The target is a DUF4318 domain-containing protein from Bacillota.

Target sequence: MFKKSFIIELDDSLKYPNAETICNLVEKYAVKNNEILKWESKEEIIKFYLSNVLYEVKIHMIRGGYEILCKEV

Starting antibody Fv, numbered sequentially along each chain: VH: QVQLVQSGAEVKKPGASVKVSCKASGYNFLGSQMQWVRQAPGQGLEWMGEIIVGYGQTEYTENFKDRVTMTRDTSTSTVYMELSSLRSEDTAVYYCARWELEGRKYNRIAVWGQGTLVTVSS VL: DIQMTQSPSSLSASVGDRVTITCGASENLDGFLNWYQQKPGKAPKLLIYGADILEDGVPSRFSGSGSGTDFTLTISSLQPEDFATYYCQNGDYPPYTFGQGTKVEIK

In silico complex, binder last:
Amino acid sequence: MFKKSFIIELDDSLKYPNAETICNLVEKYAVKNNEILKWESKEEIIKFYLSNVLYEVKIHMIRGGYEILCKEV
Amino acid sequence: QVQLVQSGAEVKKPGASVKVSCKASGYNFLGSQMQWVRQAPGQGLEWMGEIIVGYGQTEYTENFKDRVTMTRDTSTSTVYMELSSLRSEDTAVYYCARWELEGRKYNRIAVWGQGTLVTVSS
Amino acid sequence: DIQMTQSPSSLSASVGDRVTITCGASENLDGFLNWYQQKPGKAPKLLIYGADILEDGVPSRFSGSGSGTDFTLTISSLQPEDFATYYCQNGDYPPYTFGQGTKVEIK
């Protein structure tokens, strides 16, 4: 089985997303998807549980700027 | 005005570690990525890895992931690359290089440090 | 890790020749490929990024083309200062690996 991963879309993918921006977008994602969010770390390698699954935030520089990738640890 | 100034040459014995510094100036350090590239004598360029400075996220090639650590000190605008368990084949010039993303979609290295020669010999 | 393969490994050419160097990637790069020139004892110099965009200050005799997995660097009329080693680099997603290089020599 492959580990879960998903992308959170940035409002402005040409700007570097700081930790506050990332955390706010993760919160919006959890609400939109009706999932229970619990933070493990909100800075410098952000980690969170989404419905008891642990995710680590990665920032990718892509063809159109930044993307936020949440990958199951 | 963008400058990357690296620490001086090092001579090490097999099994030791080396830590090379790269001090950045003339640009927004926290919004950048720093890459490390080495070149053994007479050989090609070998990408080692990168650090996203503001976030602290690192990515390493499989060849180096077990021996390399990249860090930064935001108060001094300096990035470090530490390579452990040195072997003679690690003799190379090590470059830091700025990966540019400001306002453009295409990423590239336009600014390189001067290089740091690391010699590993018995 | 993505692998980048250049061809040829070396070539000999005369001033005025048209030189073509190819770079193949093990994965689709979507045109995110960089070309560098390096002379002995010097750090590499960026020539082309995004497969075909010329870096400021680089002579127009340099051009790049390609997409997907197959890319080409062309020097339309080789000059004395162009004898160097040329490298392609994956510019898409990490790892940002380099090709093994192509040495262009005088002959």

All structures and effects on binding described here are computed, not measured.

## Round 1: CDR-H2 and the light chain

When heavy G54L + heavy Y55F + light D30E + light Y93W are introduced into the starting design, predicted binding weakens. Originally, heavy Y55 hydrogen-bonds to the backbone of target I46 and V57, heavy G54 grazes target Y16, light D30 forms a salt bridge with target R63, and light Y93 rests against target I62. The variant cannot be placed reliably on the target, and no single edit can be blamed. The starting design remains the running best.

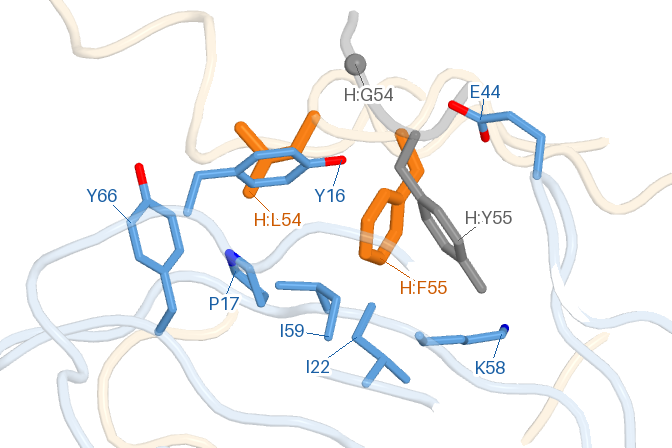
Heavy Y55F and G54L near target Y16, I22, E44 and I59, with old side chains gray, new ones orange and target residues blue. These views use one predicted model apiece and draw its polar contacts as dashes; the description keeps to bonds found in a majority of the models.

## Round 2: heavy 57

Swapping in heavy Q57D is predicted to leave a weaker binder. The glutamine lies against target K58 and hydrogen-bonds to the backbone of target I59. Aspartate might seem a natural partner for lysine, but it is shorter and lacks the amide donor, so it may lose that backbone bond. No dependable model of the variant confirms this. The edit is dropped.

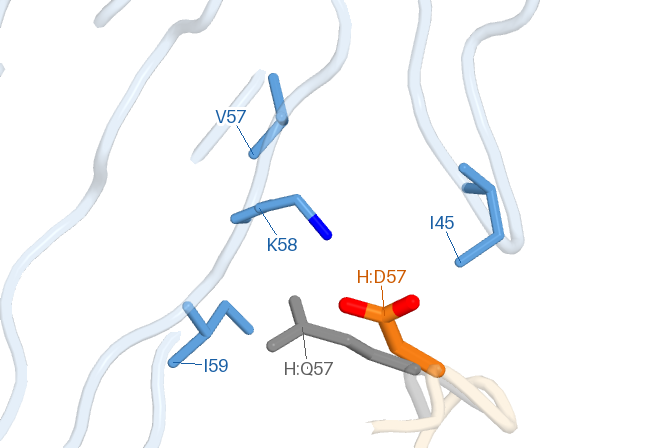
Heavy Q57D laid onto the earlier design's pose, beside target I45, V57, K58 and I59.

## Round 3: heavy 31

Heavy G31E seems to help predicted binding. The glycine has no consistent contact, whereas glutamate reaches target Y16. The gain plausibly comes from giving that tyrosine a side chain to lean on, as no salt bridge appears. This variant becomes the running best.

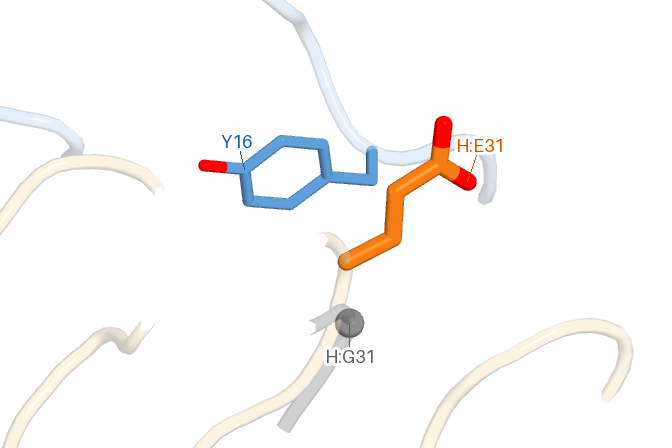
Heavy G31E beside target Y16.

## Round 4: light 92 and 96

With light D92V + Y96W, the binder is predicted to bind more strongly than the running best. Light V92 gives up a salt bridge to target R63 but still lies against it, and forms backbone-to-backbone hydrogen bonds with target R63 and G64. The larger ring of light W96 presses on target M61, which tyrosine only brushed. Heavy-chain contacts also rearrange, with E31 leaving target Y16. Either edit could account for the gain, and both are carried forward.

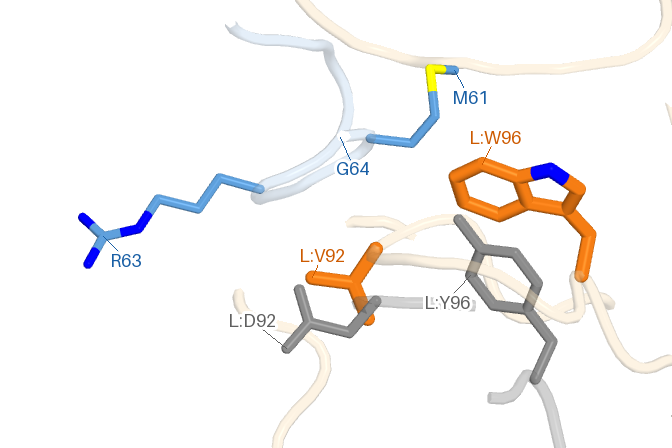
Light D92V and Y96W with target M61, R63 and G64.

## Round 5: heavy 55

Taken on its own, heavy Y55F appears to disfavor binding in the prediction. Removing the hydroxyl removes the hydrogen bonds to the backbone of target I46 and V57. The ring leaves target I45 and V57 for Y16, N18, A19 and E44, which apparently does not repay the loss in this design. The tyrosine stays.

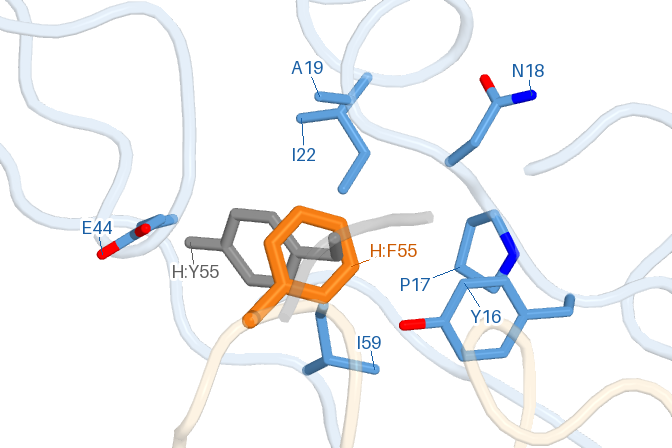
Heavy Y55F among target Y16, N18, A19, I22, E44 and I59.

## Round 6: heavy 105

With heavy K105G, predicted binding improves relative to the running best. The lysine only skims target R63, G64 and G65, while glycine forms a backbone-to-backbone hydrogen bond with target G64. The binder also shifts, returning heavy E31 to target Y16 and bringing heavy L101 against target L14. Glycine's small size and flexibility may let the loop settle more comfortably. The edit is kept.

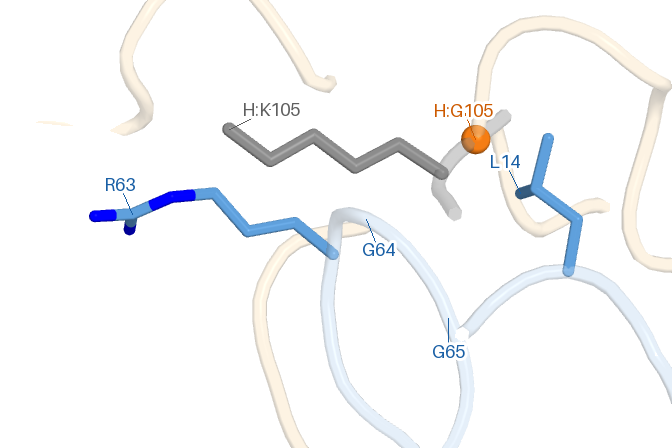
Heavy K105G near target L14, R63, G64 and G65.

## Round 7: heavy 55 again

When heavy Y55F is introduced into this newer running best, predicted binding is essentially unchanged. The bonds to the backbone of target I46 and V57 disappear again, and the ring gains target Y16, N18, A19 and I22. The trade now comes out even, perhaps because the binder sits differently, so an edit's effect can depend on the design it enters. The edit is not adopted.

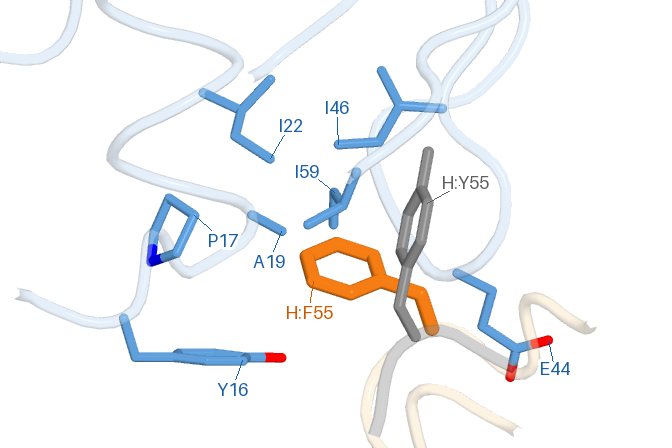
Heavy Y55F with target Y16, A19, I22, E44, I46 and I59.

## Round 8: along CDR-H2

Swapping in heavy I52L + G54E + Y55F + G56L gives a binder predicted to be stronger. Where glycine hardly reached target Y16, heavy E54 hydrogen-bonds to it and to the backbone of target A19, and also touches target N18. Heavy F55 again trades its hydrogen bonds for contact with target Y16, N18, A19 and I22. Heavy L56 adds a side chain against target E44, while heavy L52 keeps target I59 but lets go of Y16.

The salt bridge between heavy E59 and target K58 is lost. Filling the space beside the former glycines probably outweighs the losses, though the credit belongs to the set. All four edits enter the running best.

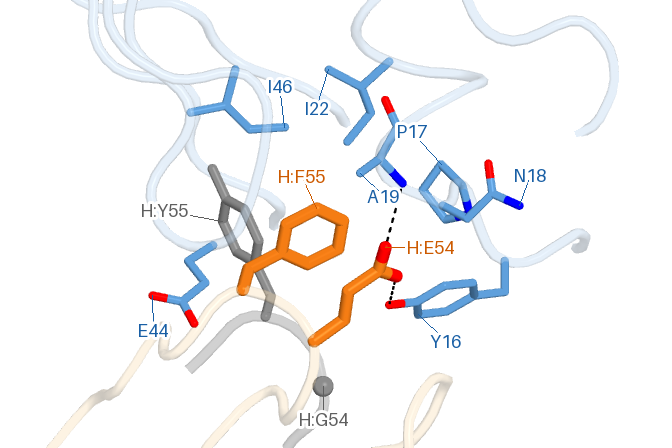
Heavy Y55F and G54E among target Y16, N18, A19, I22, E44 and I46.

## Round 9: light 93

Light Y93E seems neutral for predicted binding. By now the tyrosine only grazes target I62, and glutamate does the same, suggesting that the ring adds little here. The running best is unchanged.

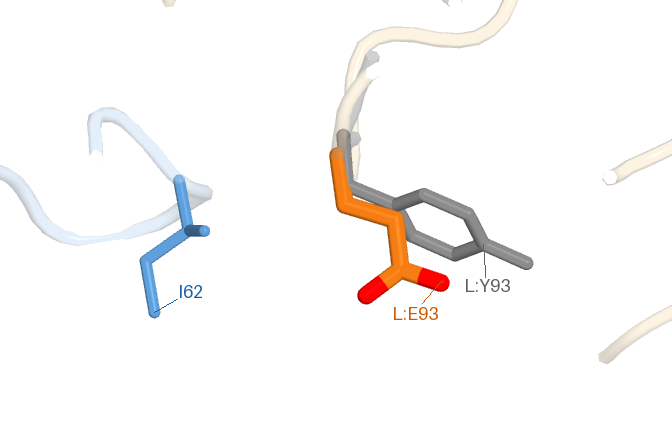
Light Y93E beside target I62.

## Round 10: heavy 33

With heavy Q33F, the binder is predicted to bind far more weakly than the running best. Both side chains contact target M61, but the binder moves: heavy E54 loses target N18 and its bond to the A19 backbone, and heavy L101 loses target L14. A hydrophobic ring often suits methionine, yet here its bulk may push other contacts out of place. The glutamine stays.

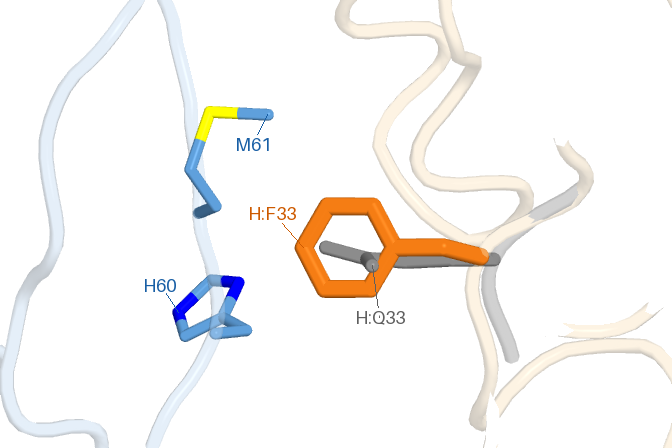
Heavy Q33F near target H60 and M61, with the old binder laid onto the new pose.

## Round 11: heavy 30

Taken on its own, heavy L30V appears binding-neutral in the model. Leucine and valine both make only glancing contact with target Y16, so shortening the side chain presumably sacrifices little. The leucine is retained.

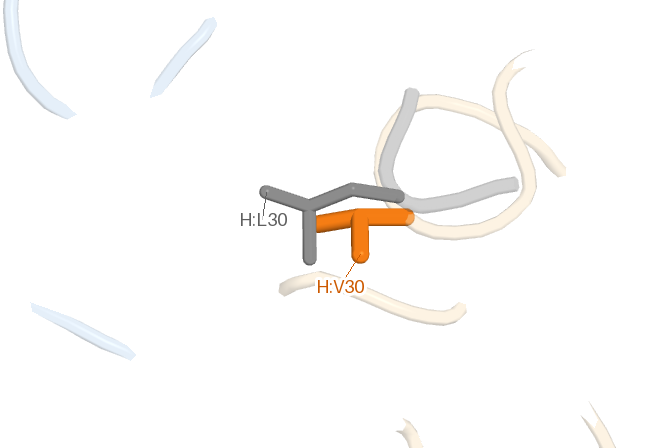
Heavy L30V, with no target residue close enough to be drawn.

## Round 12: light 93 and 94

With light Y93E + P94I, predicted binding stays about level with the running best. Light E93 remains at the fringe of target I62 and now skims M61, while light I94 loses proline's faint contact with both. Heavy L101 moves from target G65 to G64, and heavy N107 loses its bond to the target I62 backbone, at no evident net cost. Neither edit is kept.

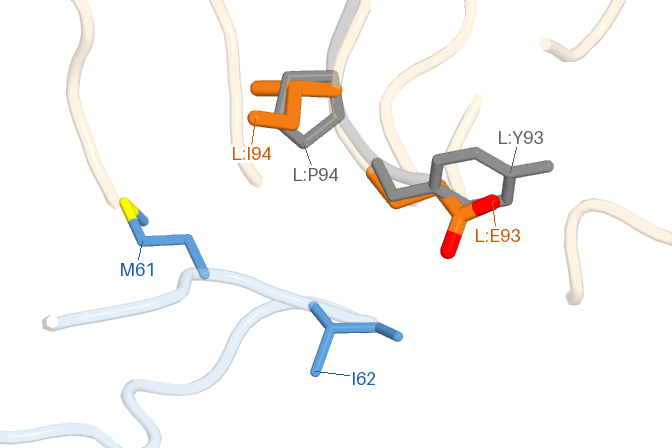
Light Y93E and P94I near target M61 and I62.

## Round 13: across the heavy-chain loops

When heavy E31V + L56E + L101T + N107D are introduced, predicted binding is greatly weakened. In the running best, heavy E31 touches target Y16, heavy L56 touches target E44, and heavy L101 spans target L14, M61, G65 and Y66. Heavy N107 contacts target M61 and bonds to the I62 backbone.

No reliable arrangement emerges for the variant, so explanations are tentative. Heavy E56 could repel target E44, threonine offers less hydrophobic surface than leucine, and aspartate lacks asparagine's hydrogen-bond donor. The whole set is discarded.

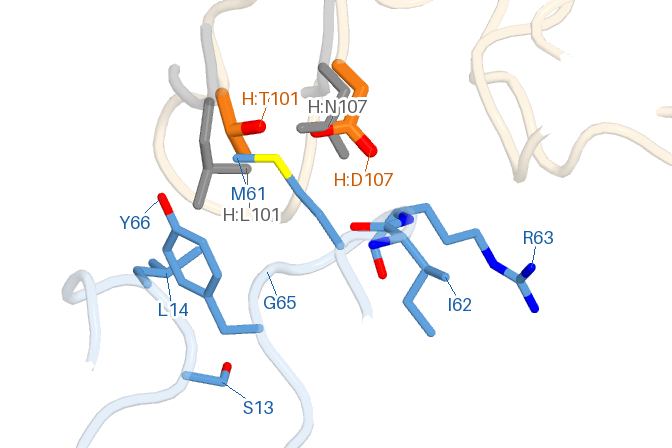
Heavy L101T and N107D laid onto the earlier design's pose, near target L14, M61, I62, G65 and Y66.

## Round 14: light 93 again

Swapping in light Y93Q is predicted to leave a much weaker binder. Glutamine brushes target I62 just as tyrosine does, and the similarly sized glutamate was tolerated. The contacts do not explain this result. The tyrosine stays.

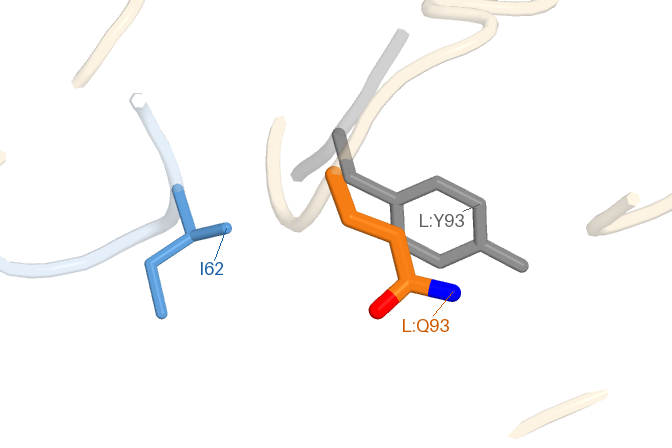
Light Y93Q beside target I62.

## Round 15: light 32

Light F32L seems to make little difference to predicted binding. Leucine lies against target R63 as phenylalanine does, suggesting that this contact needs no aromatic ring. Heavy E54 loses its packing against target Y16 and heavy G105 its bond to target G64, so that bond alone may not explain round 6. The edit is not adopted.

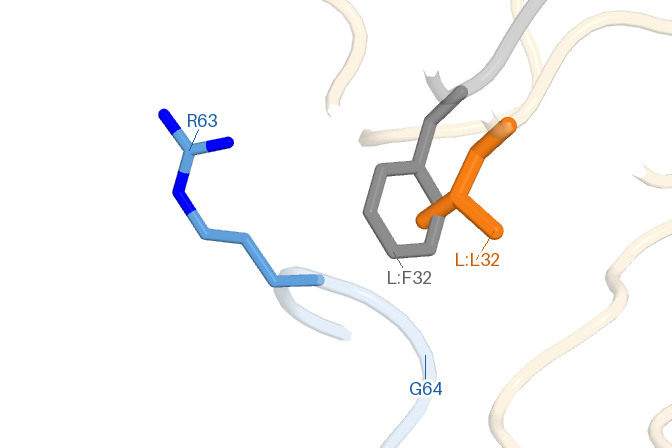
Light F32L beside target R63 and G64.

## The final design

The best design overall is the one from round 8, predicted to bind far better than the start, with a confidently modelled interface. It carries heavy G31E + I52L + G54E + Y55F + G56L + K105G and light D92V + Y96W.

Final sequence: VH: QVQLVQSGAEVKKPGASVKVSCKASGYNFLESQMQWVRQAPGQGLEWMGEILVEFLQTEYTENFKDRVTMTRDTSTSTVYMELSSLRSEDTAVYYCARWELEGRGYNRIAVWGQGTLVTVSS VL: DIQMTQSPSSLSASVGDRVTITCGASENLDGFLNWYQQKPGKAPKLLIYGADILEDGVPSRFSGSGSGTDFTLTISSLQPEDFATYYCQNGVYPPWTFGQGTKVEIK

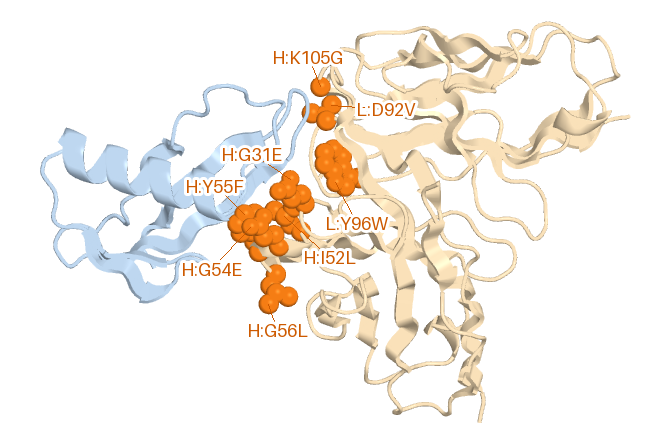
The whole final complex, with the target pale blue, the binder pale orange and side chains that differ from the start as orange spheres.

Around target Y16, the predictions favor side chains long enough to reach it: glutamate at heavy 31 and, as part of a set, a hydrogen-bonding glutamate at heavy 54. An aromatic ring at heavy 55 covers target I22, I46 and I59, with phenylalanine favored only alongside heavy L52, E54 and L56. Nearby, heavy Q57 bonds to the target I59 backbone and heavy R72 pairs with target E44.

Along target M61 to Y66, they favor hydrophobic packing and backbone hydrogen bonds. Heavy Q33, L101 and N107 and light W96 surround target M61, glycine suits heavy 105 beside target G64, and target R63 rests against light V92 and either phenylalanine or leucine at light 32. Salt bridges to target K58 and R63 can be traded for other contacts.

The predictions argue against phenylalanine at heavy 33, aspartate at heavy 57, glutamine at light 93, and the combination of acidic residues at heavy 56 and 107 with shorter side chains at heavy 31 and 101.